# Side-chain swaps in a minibinder against a DsrE/DsrF-like protein

The target is a DsrE/DsrF-like family protein from *Heliomicrobium*, or possibly one domain of it. Its site combines a nonpolar helical patch with polar and charged side chains from nearby helices, strands and loops.

Target sequence: MKIIYHVGDMQGWPKVFNSLGGFFQVAPQSFDLLILANGPGVQGLVKTDNPQGDFSPYERLPELVEKGAKILACENALRRNNIDVKDLPAFVSTVSSSIVELAEKQAAGYSYIRA

Starting minibinder, 86 residues: QVIIIIIIKILKKIAKTLESIAITLLATTGNKTIVKILVTIAIKLTQFIIILRQILKQQTDEDEDEDEEEDEDTLDELEELKELVQ

Modelled complex:
Amino acid sequence: MKIIYHVGDMQGWPKVFNSLGGFFQVAPQSFDLLILANGPGVQGLVKTDNPQGDFSPYERLPELVEKGAKILACENALRRNNIDVKDLPAFVSTVSSSIVELAEKQAAGYSYIRA
Amino acid sequence: QVIIIIIIKILKKIAKTLESIAITLLATTGNKTIVKILVTIAIKLTQFIIILRQILKQQTDEDEDEDEEEDEDTLDELEELKELVQ
Repeated sequence: MKIIYHVGDMQGWPKVFNSLGGFFQVAPQSFDLLILANGPGVQGLVKTDNPQGDFSPYERLPELVEKGAKILACENALRRNNIDVKDLPAFVSTVSSSIVELAEKQAAGYSYIRA
Repeated sequence: QVIIIIIIKILKKIAKTLESIAITLLATTGNKTIVKILVTIAIKLTQFIIILRQILKQQTDEDEDEDEEEDEDTLDELEELKELVQ
């Protein structure tokens, strides 16, 4: 099963963790999982300087990667949110256009889930 | 003020849903006409949300940079999608 999660804002991150918990309980070996962050959702990929805020996925991202998920960040979103690629965890890859990536993955048989 | 906040939330959900539908239709059908229509509607909704936030900002004297940046990111994504179907 091929799935691409689209995390377009910070509110989507808790939903990703909740959904993947259920997937791993049912069929952990059969998932090809991509998590694409764009828009303000890329702020979940770096440590925040305001820890009093909402859910912060940053420290839990290795949990997703350990289970086999690949995390992608949109370059345009990083620039717009003033995030340097060097500040991303090493396991995060980048894509030049999230729109193109989402369309290409759907054409390649990925199920699209917007978190 | 509460009414404006509720309207913003509803319009944001509609705009994001239209964007997701447009991306999927582009990937599966290649129908540029329907995609362009959906994107145009989503752009207008997002522009209206920006106006509503300006009204709310005037009433509260509070600047919410994160919400404003999210709306601008959405508008940029929609403009990119619009260019792809031109």

All structures and binding outcomes here are computational estimates, and none has been measured.

Initially, binder helix 1 runs from target D9, R114 and Y112 to the patch around target I99, L102 and A103. Binder helix 3 passes target P40, R80 and N38 and also reaches that patch. Each round modifies the incumbent, the best design so far. Target residues are labelled as such; all others belong to the binder.

## 1. Position 46

Swapping T to A at position 46 scores below the starting design. T46, on helix 2, has no lasting contact with the target, yet the variant cannot be placed reliably. The contacts do not explain this loss, and the swap is dropped.

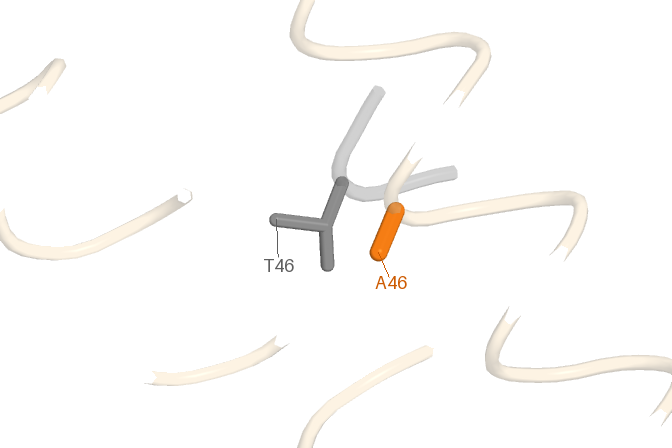
T to A at position 46, old side chain gray and new orange, with no target residue (otherwise blue) near enough to draw. Only one of the repeated predictions is pictured each time, with dashes for its possible hydrogen bonds; some don't hold up in repeat predictions, and the text doesn't count them.

## 2. Position 20

S to D at position 20 is computed to be unfavorable. S20, on helix 1, lies against target Y112 and hydrogen-bonds to it and to target R114. The variant has no dependable placement, so a charge here may be hard to accommodate in this particular sequence. The starting design stays.

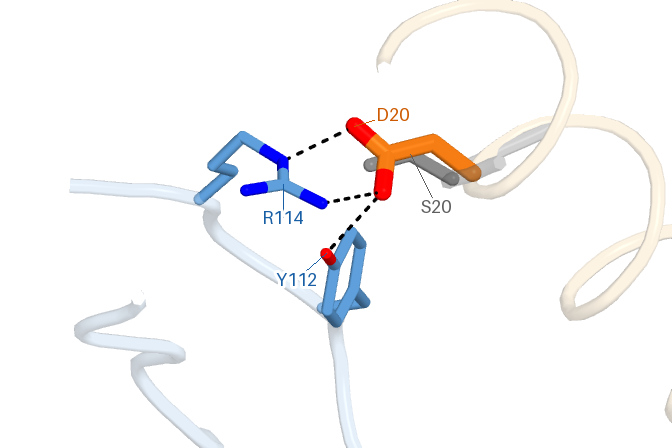
S to D at position 20, with target Y112 and R114.

## 3. Positions 27, 69 and 80

Together, A to L at position 27, E to Q at position 69 and E to L at position 80 score below the incumbent and are discarded. Beforehand, A27 rests against target A103 and Q106, E69 grazes target R80, and E80 hydrogen-bonds to target S97 while touching target I99. The variant's placement is uncertain. Crowding at 27 or a lost hydrogen bond at 80 could contribute, but neither is isolated.

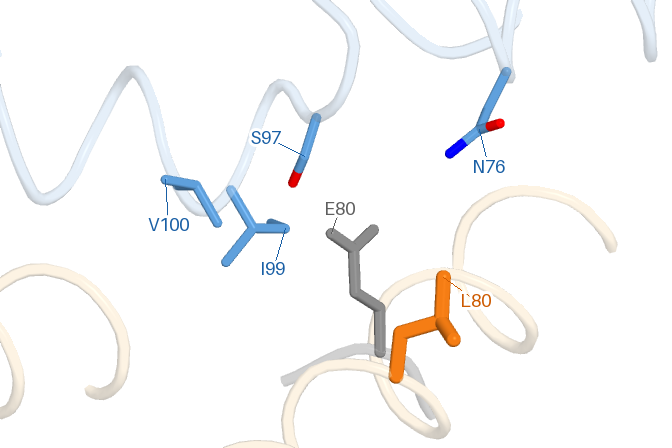
E to L at position 80, overlaid on the earlier pose, with target N76, S97, I99 and V100.

## 4. Position 16

K to Q at position 16 scores above the incumbent and is carried forward. On helix 1, the lysine's salt bridge with target D9 becomes a glutamine hydrogen bond, while the packing and backbone hydrogen bond with target R114 persist. A neutral amide plausibly keeps these partners without putting positive charge beside the arginine.

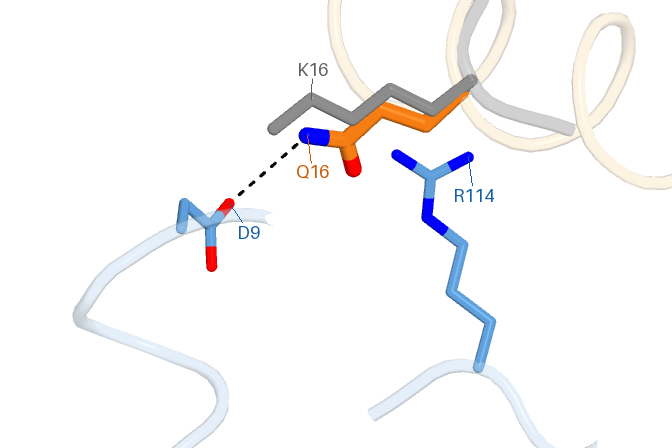
K to Q at position 16, with target D9 and R114.

## 5. Position 20

With Q16 present, S to D at position 20 scores level with the incumbent, which stays. The binder adopts a different pose, in which D20 forms a salt bridge with target R114 but lacks the serine's contacts with target Y112 and approaches the negative target D9. These effects may cancel.

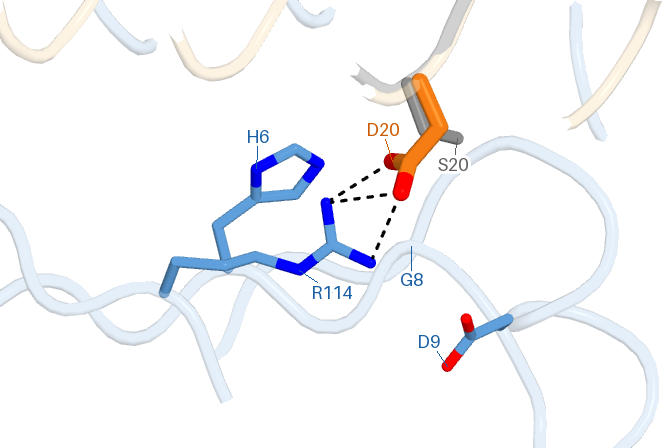
S to D at position 20, the old binder overlaid on the new pose, with target H6, D9 and R114.

## 6. Positions 27, 73 and 77

The combination of A to G at position 27, D to A at position 73 and E to T at position 77 is computed to be neutral and is not kept. G27 only brushes the surface that alanine rested on. A73 meets target P40, replacing a salt bridge with target R80 and a hydrogen bond to target N81. T77 leans on target I99 instead of hydrogen-bonding to target N38 and the target G39 backbone. New nonpolar contacts may offset the lost polar ones.

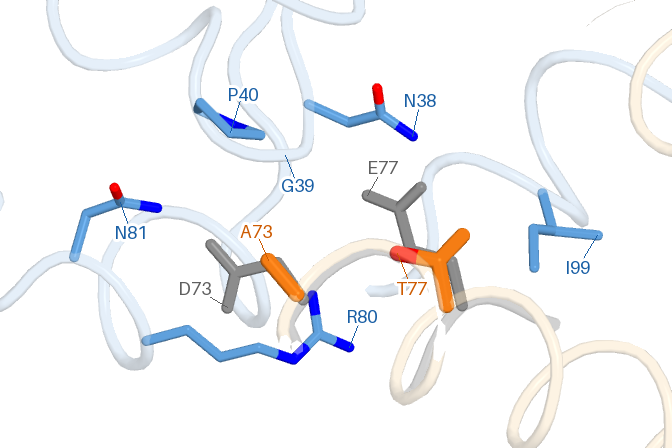
E to T at position 77 and D to A at position 73, with target N38, P40, R80 and I99.

## 7. Position 20

S to F at position 20 scores far below the incumbent, so serine remains. No reliable complex emerges. Phenylalanine cannot make the serine's hydrogen bonds to target Y112 and R114, and its ring is probably too large for the space.

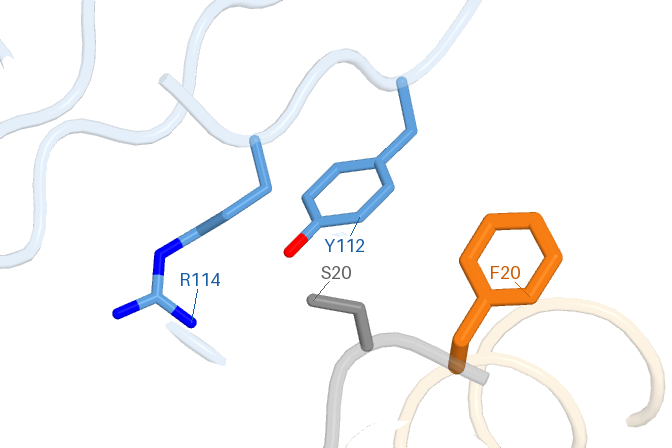
S to F at position 20, with target Y112 and R114.

## 8. Position 77

E to R at position 77 is computed to be strongly unfavorable and is rejected. E77, on helix 3, hydrogen-bonds to target N38 and the backbone of target G39, whereas the variant finds no convincing placement. A long, positive hydrogen-bond donor likely suits this loop poorly, especially with target R80 nearby.

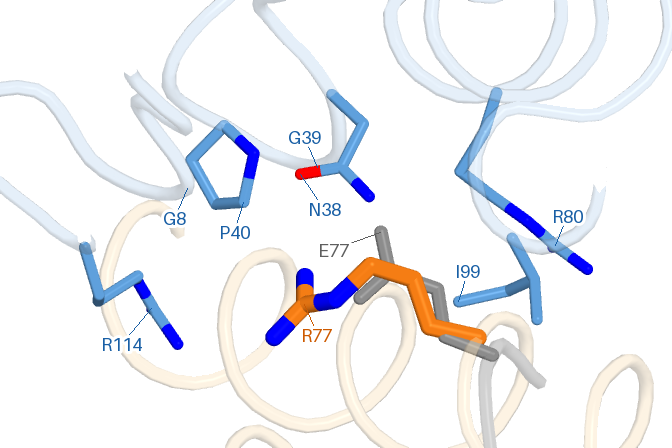
E to R at position 77, with target N38, G39, R80 and R114.

## 9. Positions 70 and 73

Pairing E to D at position 70 with D to M at position 73 is computed to be favorable, and both helix 3 swaps are kept. The shorter D70 still touches target P40 but no longer sits close to the like charge of target D9. M73 gives up the salt bridge with target R80 and lies against target P40 and N81. Reduced repulsion and added nonpolar contact are both plausible causes, and this round cannot separate them.

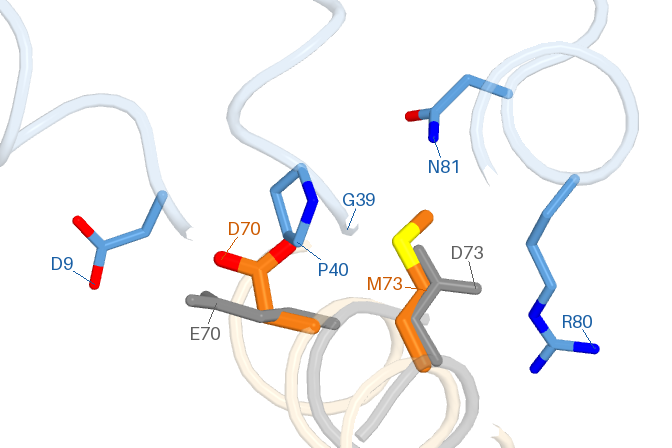
D to M at position 73 and E to D at position 70, with target D9, P40, R80 and N81.

## 10. Position 69

E to S at position 69 leaves the predicted outcome essentially unchanged. Neither side chain holds a steady contact with the target, which fits the lack of effect. E69 stays.

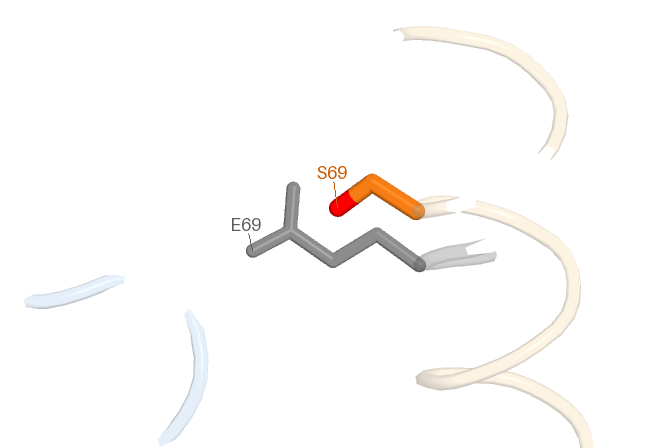
E to S at position 69, with no target residue near enough to draw.

## 11. Positions 16 and 64

A variant with Q to I at position 16 and E to L at position 64 scores below the incumbent and is set aside. I16 still touches target R114 but loses the backbone hydrogen bond to it. Position 64 has no persistent target contact in either form. The lost bond is the visible suspect, although an indirect effect of L64 remains possible.

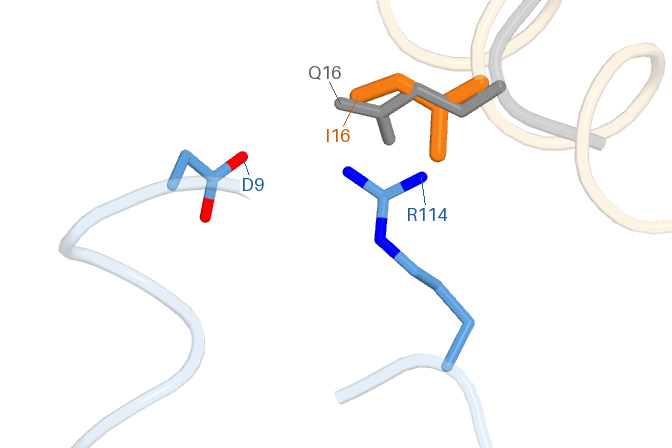
Q to I at position 16, with target D9 and R114.

## 12. Positions 12, 23 and 70

K to F at position 12, I to W at position 23 and D to N at position 70 together score far below the incumbent. None is kept, and the variant's position on the target is unresolved. In the incumbent, K12 skims target D9, D70 meets target P40, and I23 nestles against target I99, L102 and A103. Tryptophan may overfill that patch, though the other swaps could share responsibility.

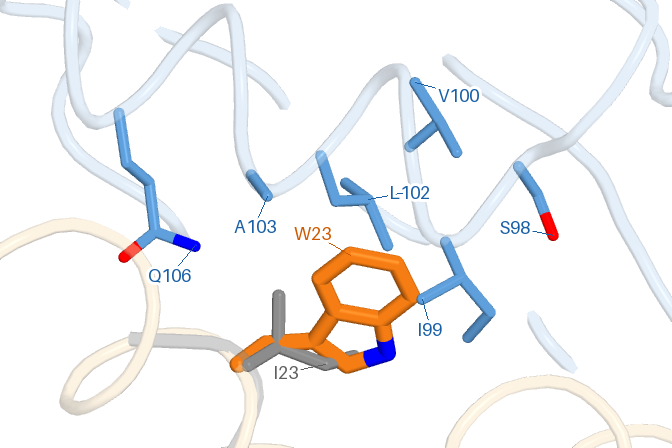
I to W at position 23, overlaid on the earlier pose, with target I99, L102, A103 and Q106.

## 13. Positions 27, 72 and 77

The set of A to G at position 27, E to D at position 72 and E to D at position 77 is computed to be unfavorable, and the incumbent holds. Every swap shortens a side chain. G27 retains only faint contact around target A103, D72 loses a marginal contact with target R80, and D77 no longer hydrogen-bonds to target N38 or G39.

Helix 1 gains contacts through I23 and L26, but Q16 loses its hold on target R114 and S20 its hydrogen bond to target Y112. Reduced reach may therefore disturb the wider interface.

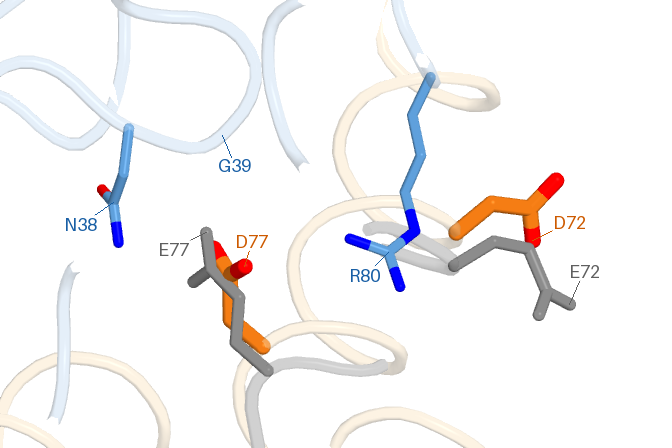
E to D at positions 77 and 72, with target N38, G39 and R80.

## 14. Positions 16, 25 and 33

Q to D at position 16, L to I at position 25 and T to E at position 33 score on a par with the incumbent and are not adopted. D16 keeps the packing and backbone hydrogen bond with target R114 and adds a salt bridge to it, a gain perhaps offset by repulsion from target D9. Positions 25 and 33 make no stable target contact before or after.

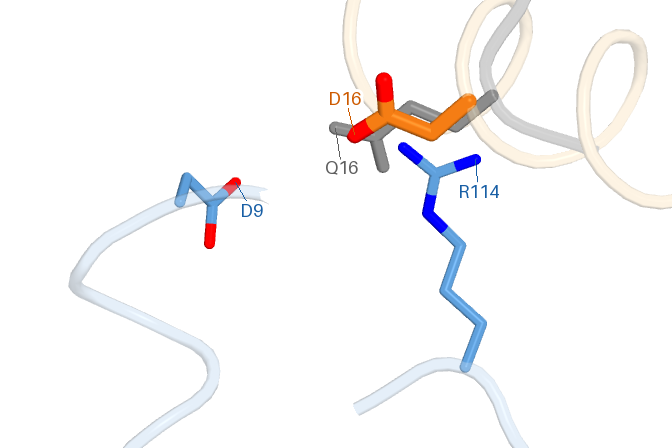
Q to D at position 16, with target D9 and R114.

## 15. Position 81

L to F at position 81 scores above the incumbent and is retained. Both side chains, late in helix 3, rest on target I99, which the broader ring may cover better. The gain could also be indirect: E80 trades its hydrogen bond to target S97 for one to target N76 and a salt bridge with target R80. Meanwhile, I23 loses contact with target A103.

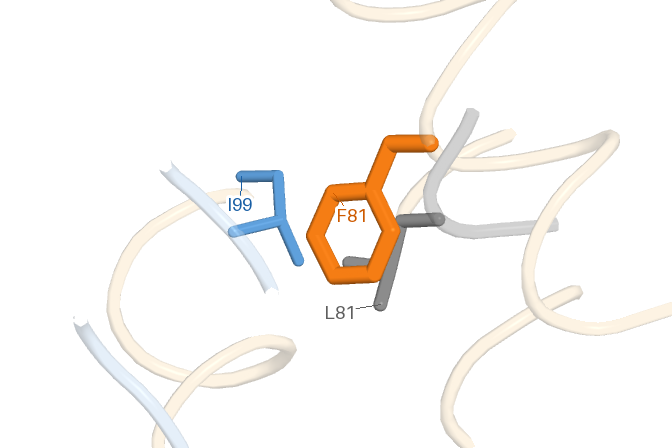
L to F at position 81, with target I99.

## 16. Position 76

D to G at position 76 is computed to make little difference, so aspartate stays. Packing against target R80 gives way to a backbone hydrogen bond with it, and E77 gains contact with target G39. The side chain at 76 appears dispensable.

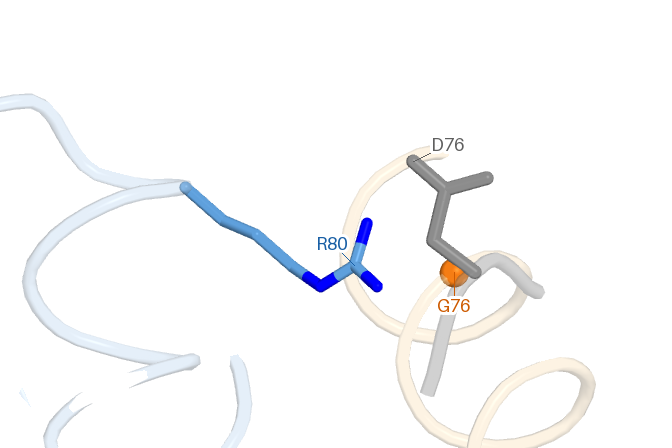
D to G at position 76, with target R80.

## 17. Positions 23, 77 and 80

Combining I to F at position 23, E to D at position 77 and E to L at position 80 is computed to be highly unfavorable. The variant lacks a trustworthy pose and is dropped. In the incumbent, I23 fits against target I99 and L102, E77 hydrogen-bonds to target N38, and E80 engages target N76 and R80. Added bulk, shorter reach and lost charge are all possible causes.

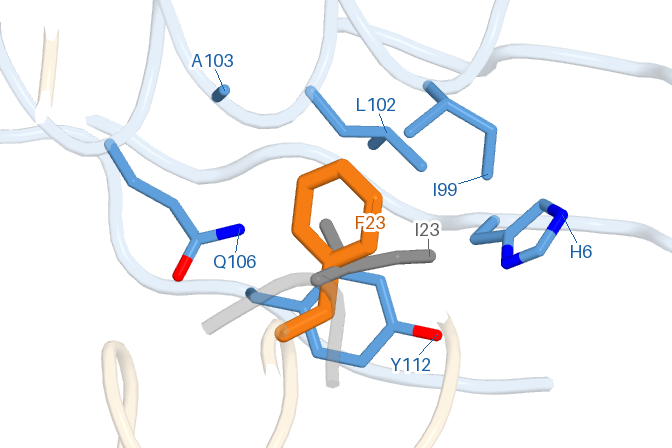
I to F at position 23, with target I99, L102, A103 and Y112.

## 18. Positions 23 and 70

With I to M at position 23 and D to H at position 70, the design scores far below the incumbent, and neither swap is kept. The complex cannot be modelled with confidence. Flexible methionine may fit target I99 and L102 less snugly than branched isoleucine, or histidine may disrupt D70's contact with target P40 and hydrogen bond to target Q43.

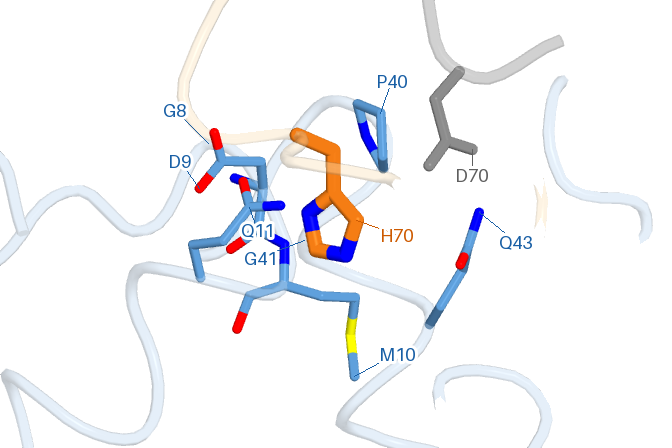
D to H at position 70, overlaid on the earlier pose, with target D9, P40 and Q43.

## 19. Positions 20, 66 and 80

S to D at position 20, E to Q at position 66 and E to D at position 80 jointly score above the incumbent and are adopted. Like serine, D20 touches and hydrogen-bonds to target Y112, and it now also lies against target R114 in a salt bridge. Position 66 shifts its glancing contact from target P51 and Q52 to target Q43. D80 keeps the salt bridge with target R80 but releases target N76.

Elsewhere, E77 gains packing with target G39, Q16 loses its backbone hydrogen bond to target R114, and T24 loses packing with target Q106. No single swap can be credited, and rounds 2 and 5 suggest that the value of D20 depends on the surrounding sequence.

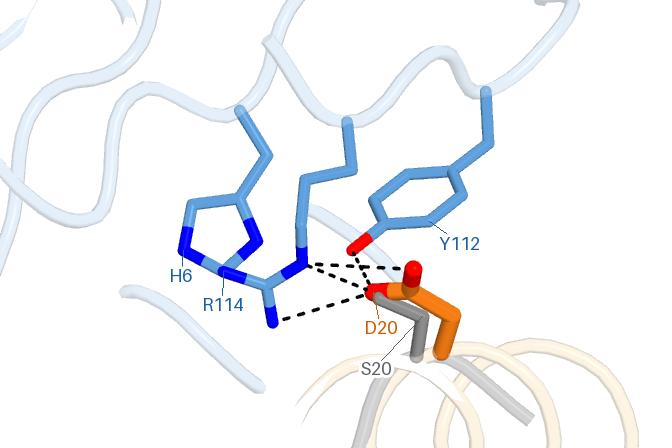
S to D at position 20, with target H6, Y112 and R114.

## The resulting design

The round 19 design is the best overall. It scores far above the start and has a confidently predicted interface, carrying the new residues Q16, D20, Q66, D70, M73, D80 and F81.

Final sequence: QVIIIIIIKILKKIAQTLEDIAITLLATTGNKTIVKILVTIAIKLTQFIIILRQILKQQTDEDEDQDEEDDEMTLDELEDFKELVQ

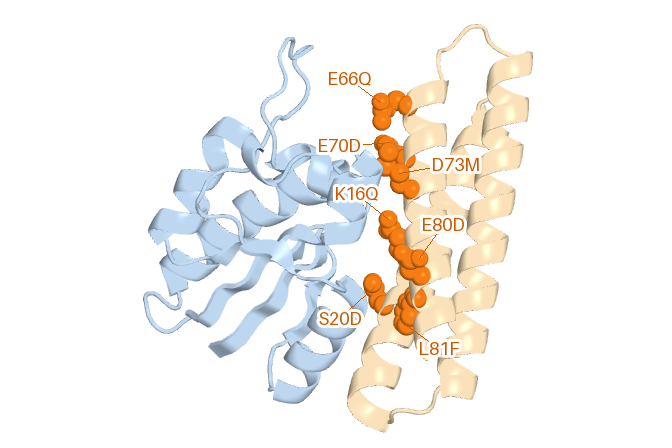
The final complex, target pale blue and binder pale orange, with side chains that differ from the start as orange spheres.

## What the predictions favor

The predictions favor nonpolar side chains over the patch from target I99 to A103, supplied by I23, L26, a small A27, F81 and L84. An aromatic ring helps at 81, whereas every variant replacing I23 scores far lower, although always alongside other swaps.

Around target R114 and Y112, the preferred model has a neutral amide at 16, an acid at 19 and a small polar residue at 20, where aspartate suits only some backgrounds. On helix 3, it pairs a short acid at 70 with methionine at 73 over target P40. Glutamate at 77 reaches target N38 and G39 and joins the acids at 76 and 80 around target R80.

The computed outcomes argue against a bulky ring at 20 and positive charge at 16 or 77. More tentatively, they discourage shortening E77 to aspartate, putting leucine at 80, and bringing acids close to target D9.